# Fitting an antibody to a Halobacillus DUF2187 protein

A surface that mixes oily side chains with charges of both signs poses a chemical puzzle. A binder must cover the nonpolar parts closely, and any charge it brings may attract one neighbor while repelling another. Here that surface belongs to a DUF2187 domain-containing protein from Halobacillus, and the binder is an antibody's paired heavy and light variable domains.

Target: MDMFRTGDRIEVFSAGRSIGTGVFIQFSSDNEDLNLHNDFLLWVEDKDQSAHMTDMSSINIRKIT

Starting antibody: VH: QVQLVQSGAEVKKPGSSVKVSCKASGGKFILYAIHWVRQAPGQGLEWMGEIILVFSITDYNQRFKGRVTITADESTSTAYMELSSLRSEDTAVYYCARLDILKGLYGLDIWGQGTLVTVSS VL: DIVMTQTPLSLSVTPGQPASISCRSSQSVVDSDGIRDLHWYLQKPGQSPQLLIYEGSNRFSGVPDRFSGSGSGTDFTLKISRVEAEDVGVYYCMQNLKSPATFGQGTKLEIK

Folding the sequences together gives this model.
Amino acid sequence: MDMFRTGDRIEVFSAGRSIGTGVFIQFSSDNEDLNLHNDFLLWVEDKDQSAHMTDMSSINIRKIT
Amino acid sequence: QVQLVQSGAEVKKPGSSVKVSCKASGGKFILYAIHWVRQAPGQGLEWMGEIILVFSITDYNQRFKGRVTITADESTSTAYMELSSLRSEDTAVYYCARLDILKGLYGLDIWGQGTLVTVSS
Amino acid sequence: DIVMTQTPLSLSVTPGQPASISCRSSQSVVDSDGIRDLHWYLQKPGQSPQLLIYEGSNRFSGVPDRFSGSGSGTDFTLKISRVEAEDVGVYYCMQNLKSPATFGQGTKLEIK
């Protein structure tokens, strides 16, 4: 299992297809202020340089350079 | 050109609180992590904490035992650091500094001018 | 906390001569991807710190090439190939891998 840290460059995939690249911020399960039933990826996408919350159940992520 | 401009010097009594502001100009503030670093007279640098703006994620140096609160107001591009229950040993220059999370540098590339906070009875 | 130890704490250098500053951390400051989360700052007299070197060895924009950084793991070095009068100040190393971020004690560089 890869360890992710805030600032890591990542690529996000849905059904084997890349949906974007950007910067890892946090998993919602690690955020004490969020009380969500599902785990979400908190990230900034390069294309729009804005915050996204994406349900982990529908995606895979990997580190890139 | 990105700049961080801090509020002016303050003189405080022990037991009170201080709130220092750090206004960013230029760049895209939401993409910053704003760090707070202090320097007591004649001493080195001490990290106090940070806020990552995109989800308002804070992280604090536990040696301050909950006395520090870091907040931000995106509409004014301003970060704030509040230190409560002030003691004389809190006399220091307080700096804000930024990290642009899209640059992936992990180094603090822009610093504010510093704010002297003097705590005296 | 990761303790950052700088040596020497003070350095007096004749202009044009080299200088070398060591920074040792109590545990590795290299992340799982091999990125060295070790940075060098210069604080000139009466000024805010300024970034010199990031991620162990990368010169920040506008920093003269007489400054270089090296090292990995727990042992890092900042070198100035030919010290100039404008290099006077206090040099700090910093790790930002593990909370809390920590700085070395500083190395004061003076011109002799």
């Amino acid at each position: 299992m890869d360890m992710f840290r805030t600032g890591d460059r990542i690529e996000v995939f849905s059904a084997g297809r890349s949906i974007g690249t950007g910067v890892f911020i946090q998993f919602s399960s690690d955020n004490e202020d969020l009380n969500l039933h599902n785990d979400f990826l908190l990230w900034v996408e390069d294309k729009d340089q804005s915050a996204h919350m994406t349900d982990m159940s529908s995606i895979n992520i990997r580190k890139i350079t | 050109q990105v700049q961080l401009v801090q509020s002016g010097a303050e003189v405080k009594k022990p037991g009170s609180s201080v709130k220092v502001s750090c206004k960013a100009s230029g760049g895209k503030f939401i993409l910053y992590a704003i760090h707070w670093v202090r320097q007591a007279p004649g001493q080195g640098l001490e990290w106090m904490g940070e806020i990552i703006l995109v989800f308002s994620i804070t992280d604090y140096n536990q040696r301050f035992k909950g006395r520090v609160t870091i907040t931000a107001d995106e509409s004014t591009s301003t970060a704030y650091m509040e230190l409560s229950s002030l003691r004389s040993e809190d006399t220091a220059v307080y700096y804000c500094a930024r990290l642009d999370i899209l640059k992936g540098l992990y180094g603090l590339d822009i610093w504010g001018q510093g704010t002297l906070v003097t705590v005296s009875s | 906390d990761i303790v950052m130890t700088q040596t020497p704490l003070s350095l007096s250098v004749t202009p044009g001569q080299p200088a070398s500053i060591s920074c040792r951390s109590s545990q590795s400051v290299v992340d799982s991807d091999g990125i060295r989360d070790l940075h060098w700052y210069l604080q000139k007299p009466g000024q805010s710190p300024q970034l010199l070197i990031y991620e162990g060895s990368n010169r920040f924009s506008g920093v003269p090439d007489r400054f270089s950084g090296s090292g990995s793991g727990t042992d890092f070095t900042l070198k100035i190939s030919r010290v100039e009068a404008e290099d006077v100040g206090v040099y700090y190393c910093m790790q930002n891998l593990k909370s809390p971020a920590t700085f070395g004690q500083g190395t004061k560089l003076e011109i002799k």

Numbering is sequential along each chain. CDR-H1 to CDR-H3 are the heavy chain's binding loops, and CDR-L1 to CDR-L3 the light chain's. Each trial modifies the best design so far, called the reference. All structures and binding effects are computed, and none has been tested experimentally.

## Trial 1: heavy Val54Phe

Problem: What does a larger, aromatic side chain do at this CDR-H2 position?

Solution: Heavy Val54Phe gives far lower predicted affinity, so the reference stays. Valine rests against target Ile25 and Val44. The ring may be too bulky there, but the variant has no reliable modeled pose to confirm this.

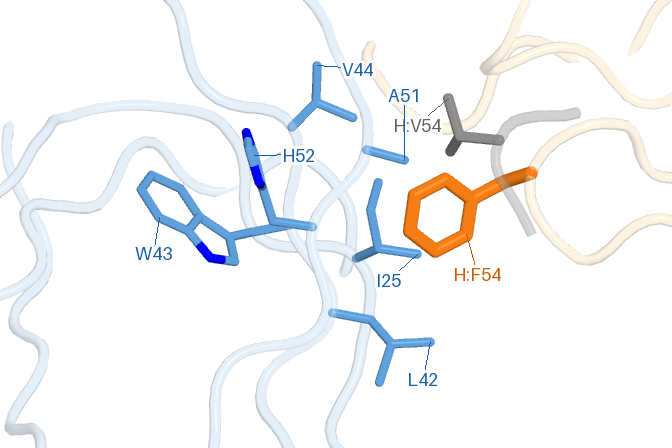
Heavy Val54Phe near target Ile25 and Val44, with the old side chain gray, the new one orange and target residues blue. Here and below, any dashes link polar atoms that lie close in one sampled model; the text goes by what most predictions agree on, which may be fewer bonds.

## Trial 2: heavy Lys28Leu and Tyr106Phe, light Ser32Tyr

Problem: What follows when CDR-H1 and CDR-H3 shed polar groups and CDR-L1 gains a ring?

Solution: Predicted affinity is lower with these replacements, and none is kept. In the reference, heavy Lys28 hydrogen-bonds to the target's Gln49 backbone, heavy Tyr106 lies against target Arg5 and Gly7, and light Ser32 hydrogen-bonds to target Lys63. Lost hydrogen bonding could contribute, but the new pose is uncertain and no replacement is isolated.

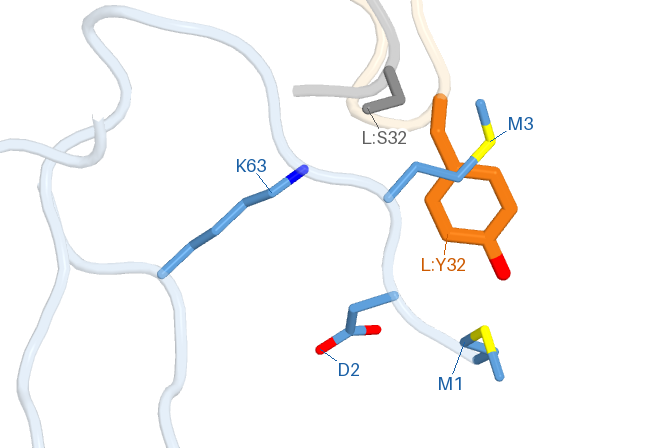
Light Ser32Tyr near target Met3 and Lys63.

## Trial 3: heavy Ile101Lys, light Asp31Thr and Ser32Ala

Problem: What if CDR-H3 gains a positive charge while CDR-L1 gives up an aspartate and a serine?

Solution: The combination has far lower predicted affinity and is dropped. In the reference, heavy Ile101 grazes target Val23, Ile25 and Val44, light Asp31 forms a salt bridge with target Arg5, and light Ser32 hydrogen-bonds to target Lys63. Putting charge beside oily residues and removing polar partners could both hurt, though no dependable pose emerges.

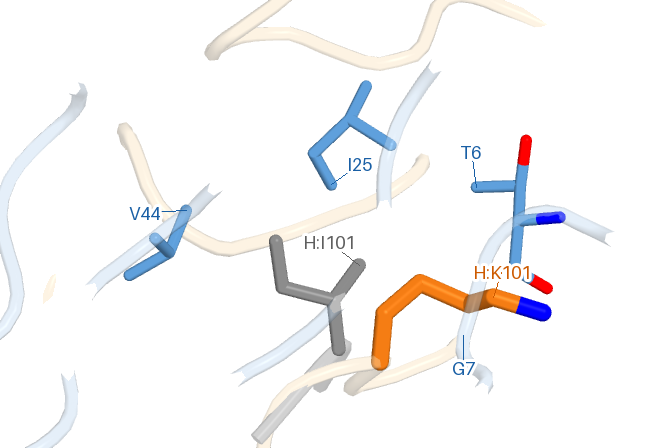
Heavy Ile101Lys, overlaid on the earlier pose, near target Ile25 and Val44.

## Trial 4: heavy Leu105Ile

Problem: Does moving a side-chain branch in CDR-H3 matter?

Solution: Heavy Leu105Ile leaves predicted affinity essentially unchanged, and leucine stays. Neither residue makes a persistent target contact, which fits the result.

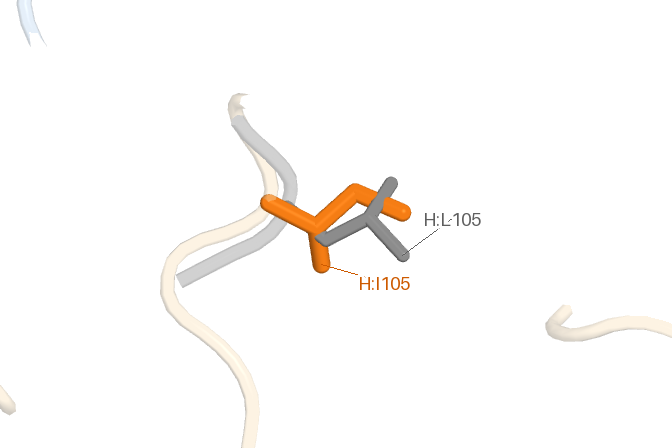
Heavy Leu105Ile, with no target residue close enough to draw.

## Trial 5: heavy Leu102Thr and Tyr106Arg, light Ala101Gly

Problem: How does a more polar CDR-H3 fare alongside a glycine in CDR-L3?

Solution: Together, these replacements give higher predicted affinity and form the new reference. Heavy Tyr106 lies against target Arg5 and Gly7. Arginine keeps the Arg5 contact, despite their like charges, and adds a hydrogen bond to the target's Thr6 backbone and a salt bridge to its Asp8.

Heavy Thr102 retains leucine's contact with target Val23 but loses Gln49, while light residue 101 has no lasting contact in either form. Arginine's new bonds are a plausible explanation, but the gain belongs to the whole set.

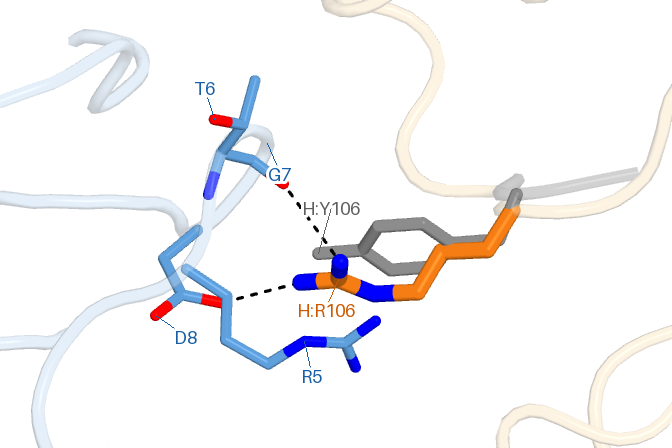
Heavy Tyr106Arg beside target Arg5, Thr6, Gly7 and Asp8.

## Trial 6: heavy Ile101Val

Problem: What does trimming one carbon from this CDR-H3 residue do?

Solution: Predicted affinity is higher with heavy Ile101Val, which is carried forward. Isoleucine by now sits against target Ile25, and valine does too. The smaller residue may fit more comfortably, but the contacts alone do not explain the gain.

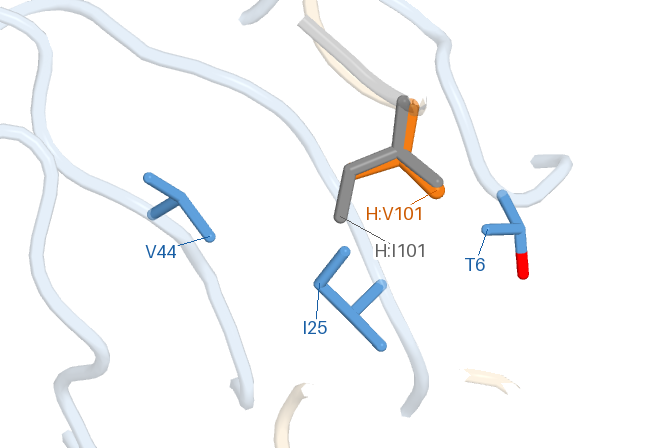
Heavy Ile101Val near target Thr6, Ile25 and Val44.

## Trial 7: heavy Phe55Leu

Problem: What happens when a CDR-H2 ring becomes a branched hydrocarbon?

Solution: With heavy Phe55Leu, predicted affinity is far lower, so phenylalanine remains. Its ring covers target Ile25, Leu42, Ala51 and Met53. Leucine is also oily but probably cannot span this patch, and the variant cannot be placed reliably.

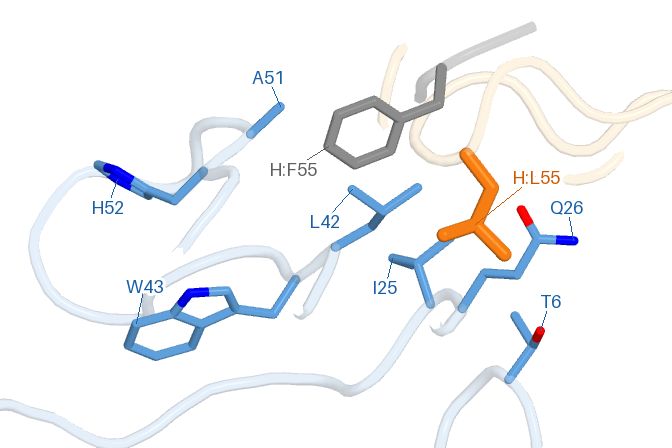
Heavy Phe55Leu, overlaid on the earlier pose, near target Ile25, Leu42 and Ala51.

## Trial 8: light Asp33Trp

Problem: How does a large aromatic compare with an acid in CDR-L1?

Solution: Light Asp33Trp makes predicted affinity far lower and is discarded. Aspartate forms a salt bridge with target Lys63, though it also sits near the target's negative Asp8. Tryptophan still touches Lys63 but cannot pair with its charge, suggesting that the bridge outweighs any relief from repulsion.

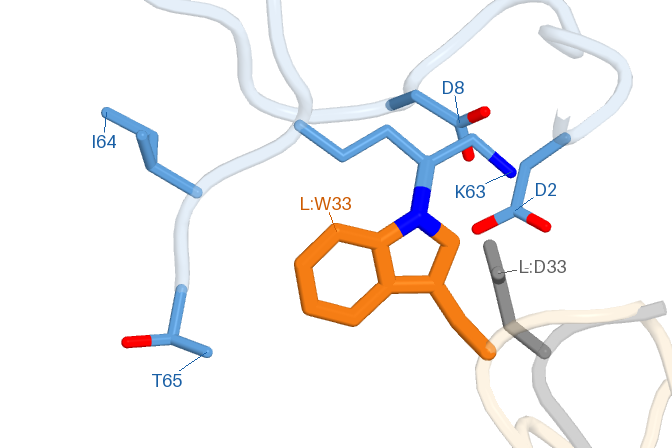
Light Asp33Trp near target Asp8 and Lys63.

## Trial 9: heavy Arg106Lys, light Asp33Tyr and Asp37Lys

Problem: What comes of exchanging basic residues in CDR-H3 while making CDR-L1 more positive?

Solution: The set yields far lower predicted affinity, and the reference holds. Each original residue forms a salt bridge: heavy Arg106 with target Asp8, light Asp33 with target Lys63, and light Asp37 with target Arg5. Disrupting this network is a likely cause, and light Lys37 might repel Arg5, but the new arrangement is unresolved.

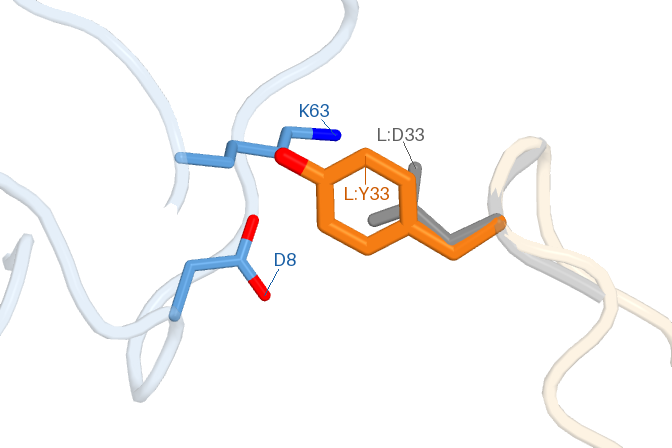
Light Asp33Tyr, overlaid on the earlier pose, near target Asp8 and Lys63.

## Trial 10: heavy Arg106Lys

Problem: What does this CDR-H3 replacement do alone?

Solution: Predicted affinity is lower for heavy Arg106Lys, so arginine stays. Lysine loses the target Asp8 salt bridge, the Thr6 backbone bond and the packing against Arg5, yet remains near Arg5's positive charge. Arginine's flat tip, rich in hydrogen-bond donors, apparently supplies more than charge.

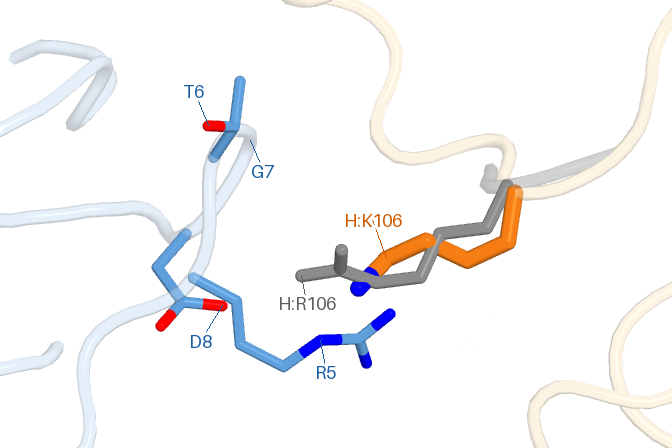
Heavy Arg106Lys beside target Arg5, Thr6 and Asp8.

## Trial 11: heavy Lys103Ser

Problem: What if a long, charged CDR-H3 residue becomes small and neutral?

Solution: Heavy Lys103Ser brings higher predicted affinity and joins the reference. Neither residue touches the target consistently, so contacts offer no explanation. An indirect effect on loop shape or overall charge is possible.

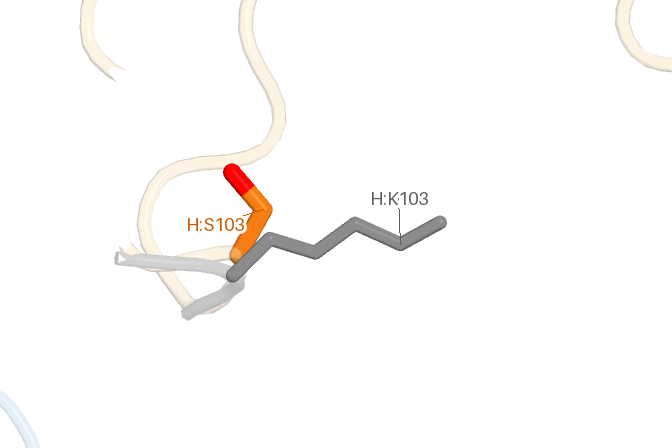
Heavy Lys103Ser, with no target residue near enough to show.

## Trial 12: heavy Val101Gly

Problem: What happens when this CDR-H3 side chain is removed entirely?

Solution: Predicted affinity is far lower after heavy Val101Gly, and valine is retained. Glycine has nothing to replace valine's contact with target Ile25 and may loosen the loop, although its pose is too uncertain to tell. Since valine also outperforms isoleucine, an intermediate size seems preferred.

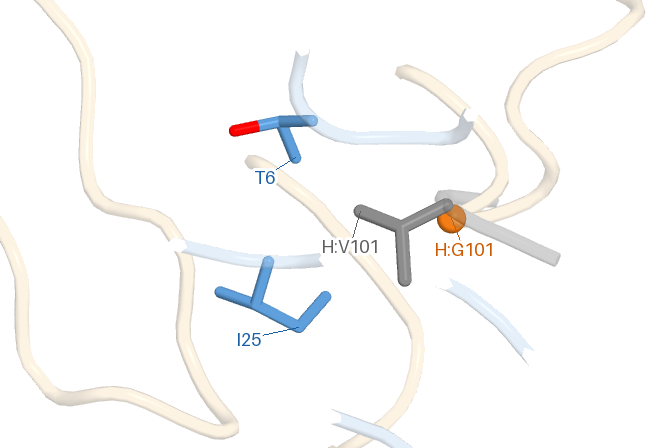
Heavy Val101Gly, overlaid on the earlier pose, near target Thr6 and Ile25.

## Trial 13: light Val30Asp

Problem: How does another acid affect CDR-L1?

Solution: Light Val30Asp leaves predicted affinity about level and is not adopted. Neither side chain engages the target steadily, so the added charge appears to find no partner.

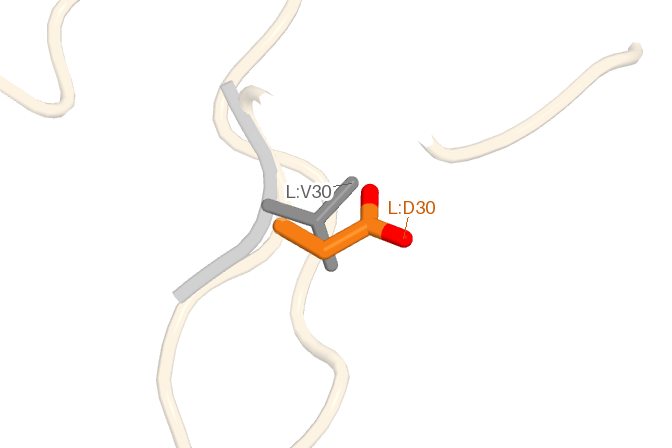
Light Val30Asp, with no target residue within drawing range.

## Trial 14: heavy Thr102Pro and Arg106Tyr, light Asp31Tyr

Problem: What do proline and tyrosine in CDR-H3 do together with tyrosine in CDR-L1?

Solution: These replacements give far lower predicted affinity, leaving the reference in place. Heavy Pro102 only brushes target Arg9 and Val23, whereas threonine rests against Val23. Heavy Tyr106 trades the target Asp8 salt bridge for a hydrogen bond and loses the Thr6 bond. Both tyrosines touch target Arg5, but light Tyr31 forfeits the salt bridge to it.

Elsewhere, heavy Val101 loses its packing against target Ile25, as does light Asp33 against target Lys63. The disturbance seems to spread, and no single replacement can be blamed.

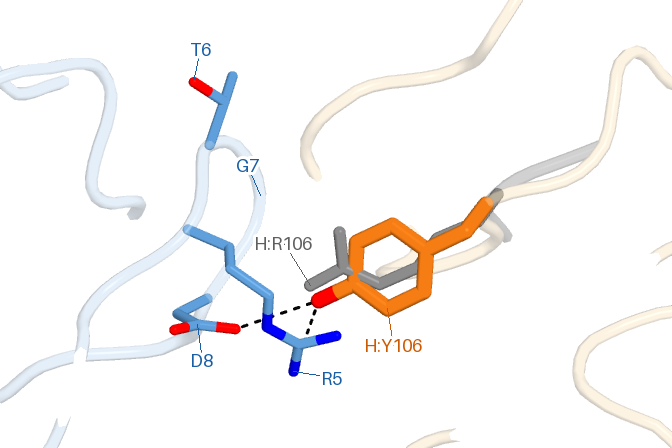
Heavy Arg106Tyr beside target Arg5, Thr6 and Asp8.

## Trial 15: heavy Phe55His

Problem: How does a smaller, polar ring fare in CDR-H2?

Solution: Heavy Phe55His has far lower predicted affinity and is set aside. No trustworthy pose results, but histidine plausibly suits the oily target Ile25, Leu42, Ala51 and Met53 less well than phenylalanine. Together with the leucine result, this suggests that both breadth and hydrophobicity matter.

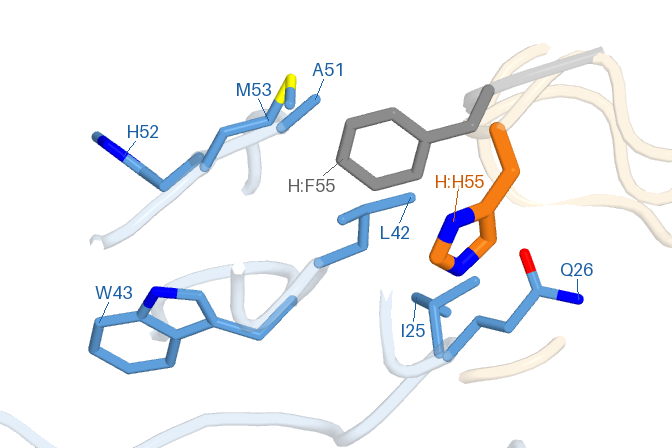
Heavy Phe55His, overlaid on the earlier pose, near target Ile25, Leu42, Ala51 and Met53.

## The final design and what the target wants

The best design carries heavy Ile101Val, Leu102Thr, Lys103Ser and Tyr106Arg, plus light Ala101Gly. Its predicted affinity is far higher than the starting antibody's, and its interface is modeled with moderate confidence.

Final antibody: VH: QVQLVQSGAEVKKPGSSVKVSCKASGGKFILYAIHWVRQAPGQGLEWMGEIILVFSITDYNQRFKGRVTITADESTSTAYMELSSLRSEDTAVYYCARLDVTSGLRGLDIWGQGTLVTVSS VL: DIVMTQTPLSLSVTPGQPASISCRSSQSVVDSDGIRDLHWYLQKPGQSPQLLIYEGSNRFSGVPDRFSGSGSGTDFTLKISRVEAEDVGVYYCMQNLKSPGTFGQGTKLEIK

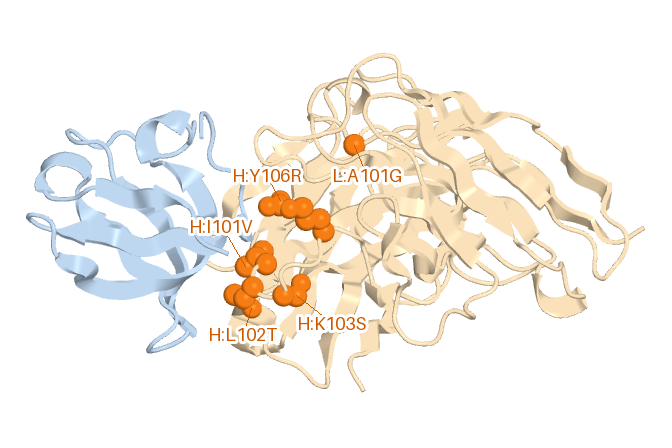
The whole final complex, with the target pale blue, the antibody pale orange and side chains that differ from the start as orange spheres.

On the nonpolar patch around target Ile25, the predictions favor closely sized hydrophobic residues: phenylalanine at heavy 55 and valine at heavy 54 and 101. On the charged patch, they favor heavy Arg106 reaching target Thr6 and Asp8, and light Asp33 pairing with target Lys63. Light Asp31 and Asp37 appear to suit target Arg5, although they are changed only in combinations. Away from direct contact, serine is preferred to lysine at heavy 103.

The same predictions argue against a bulky ring at heavy 54, leucine or histidine at heavy 55, glycine at heavy 101, lysine at heavy 106, and trading the light chain's salt bridges for aromatic contact.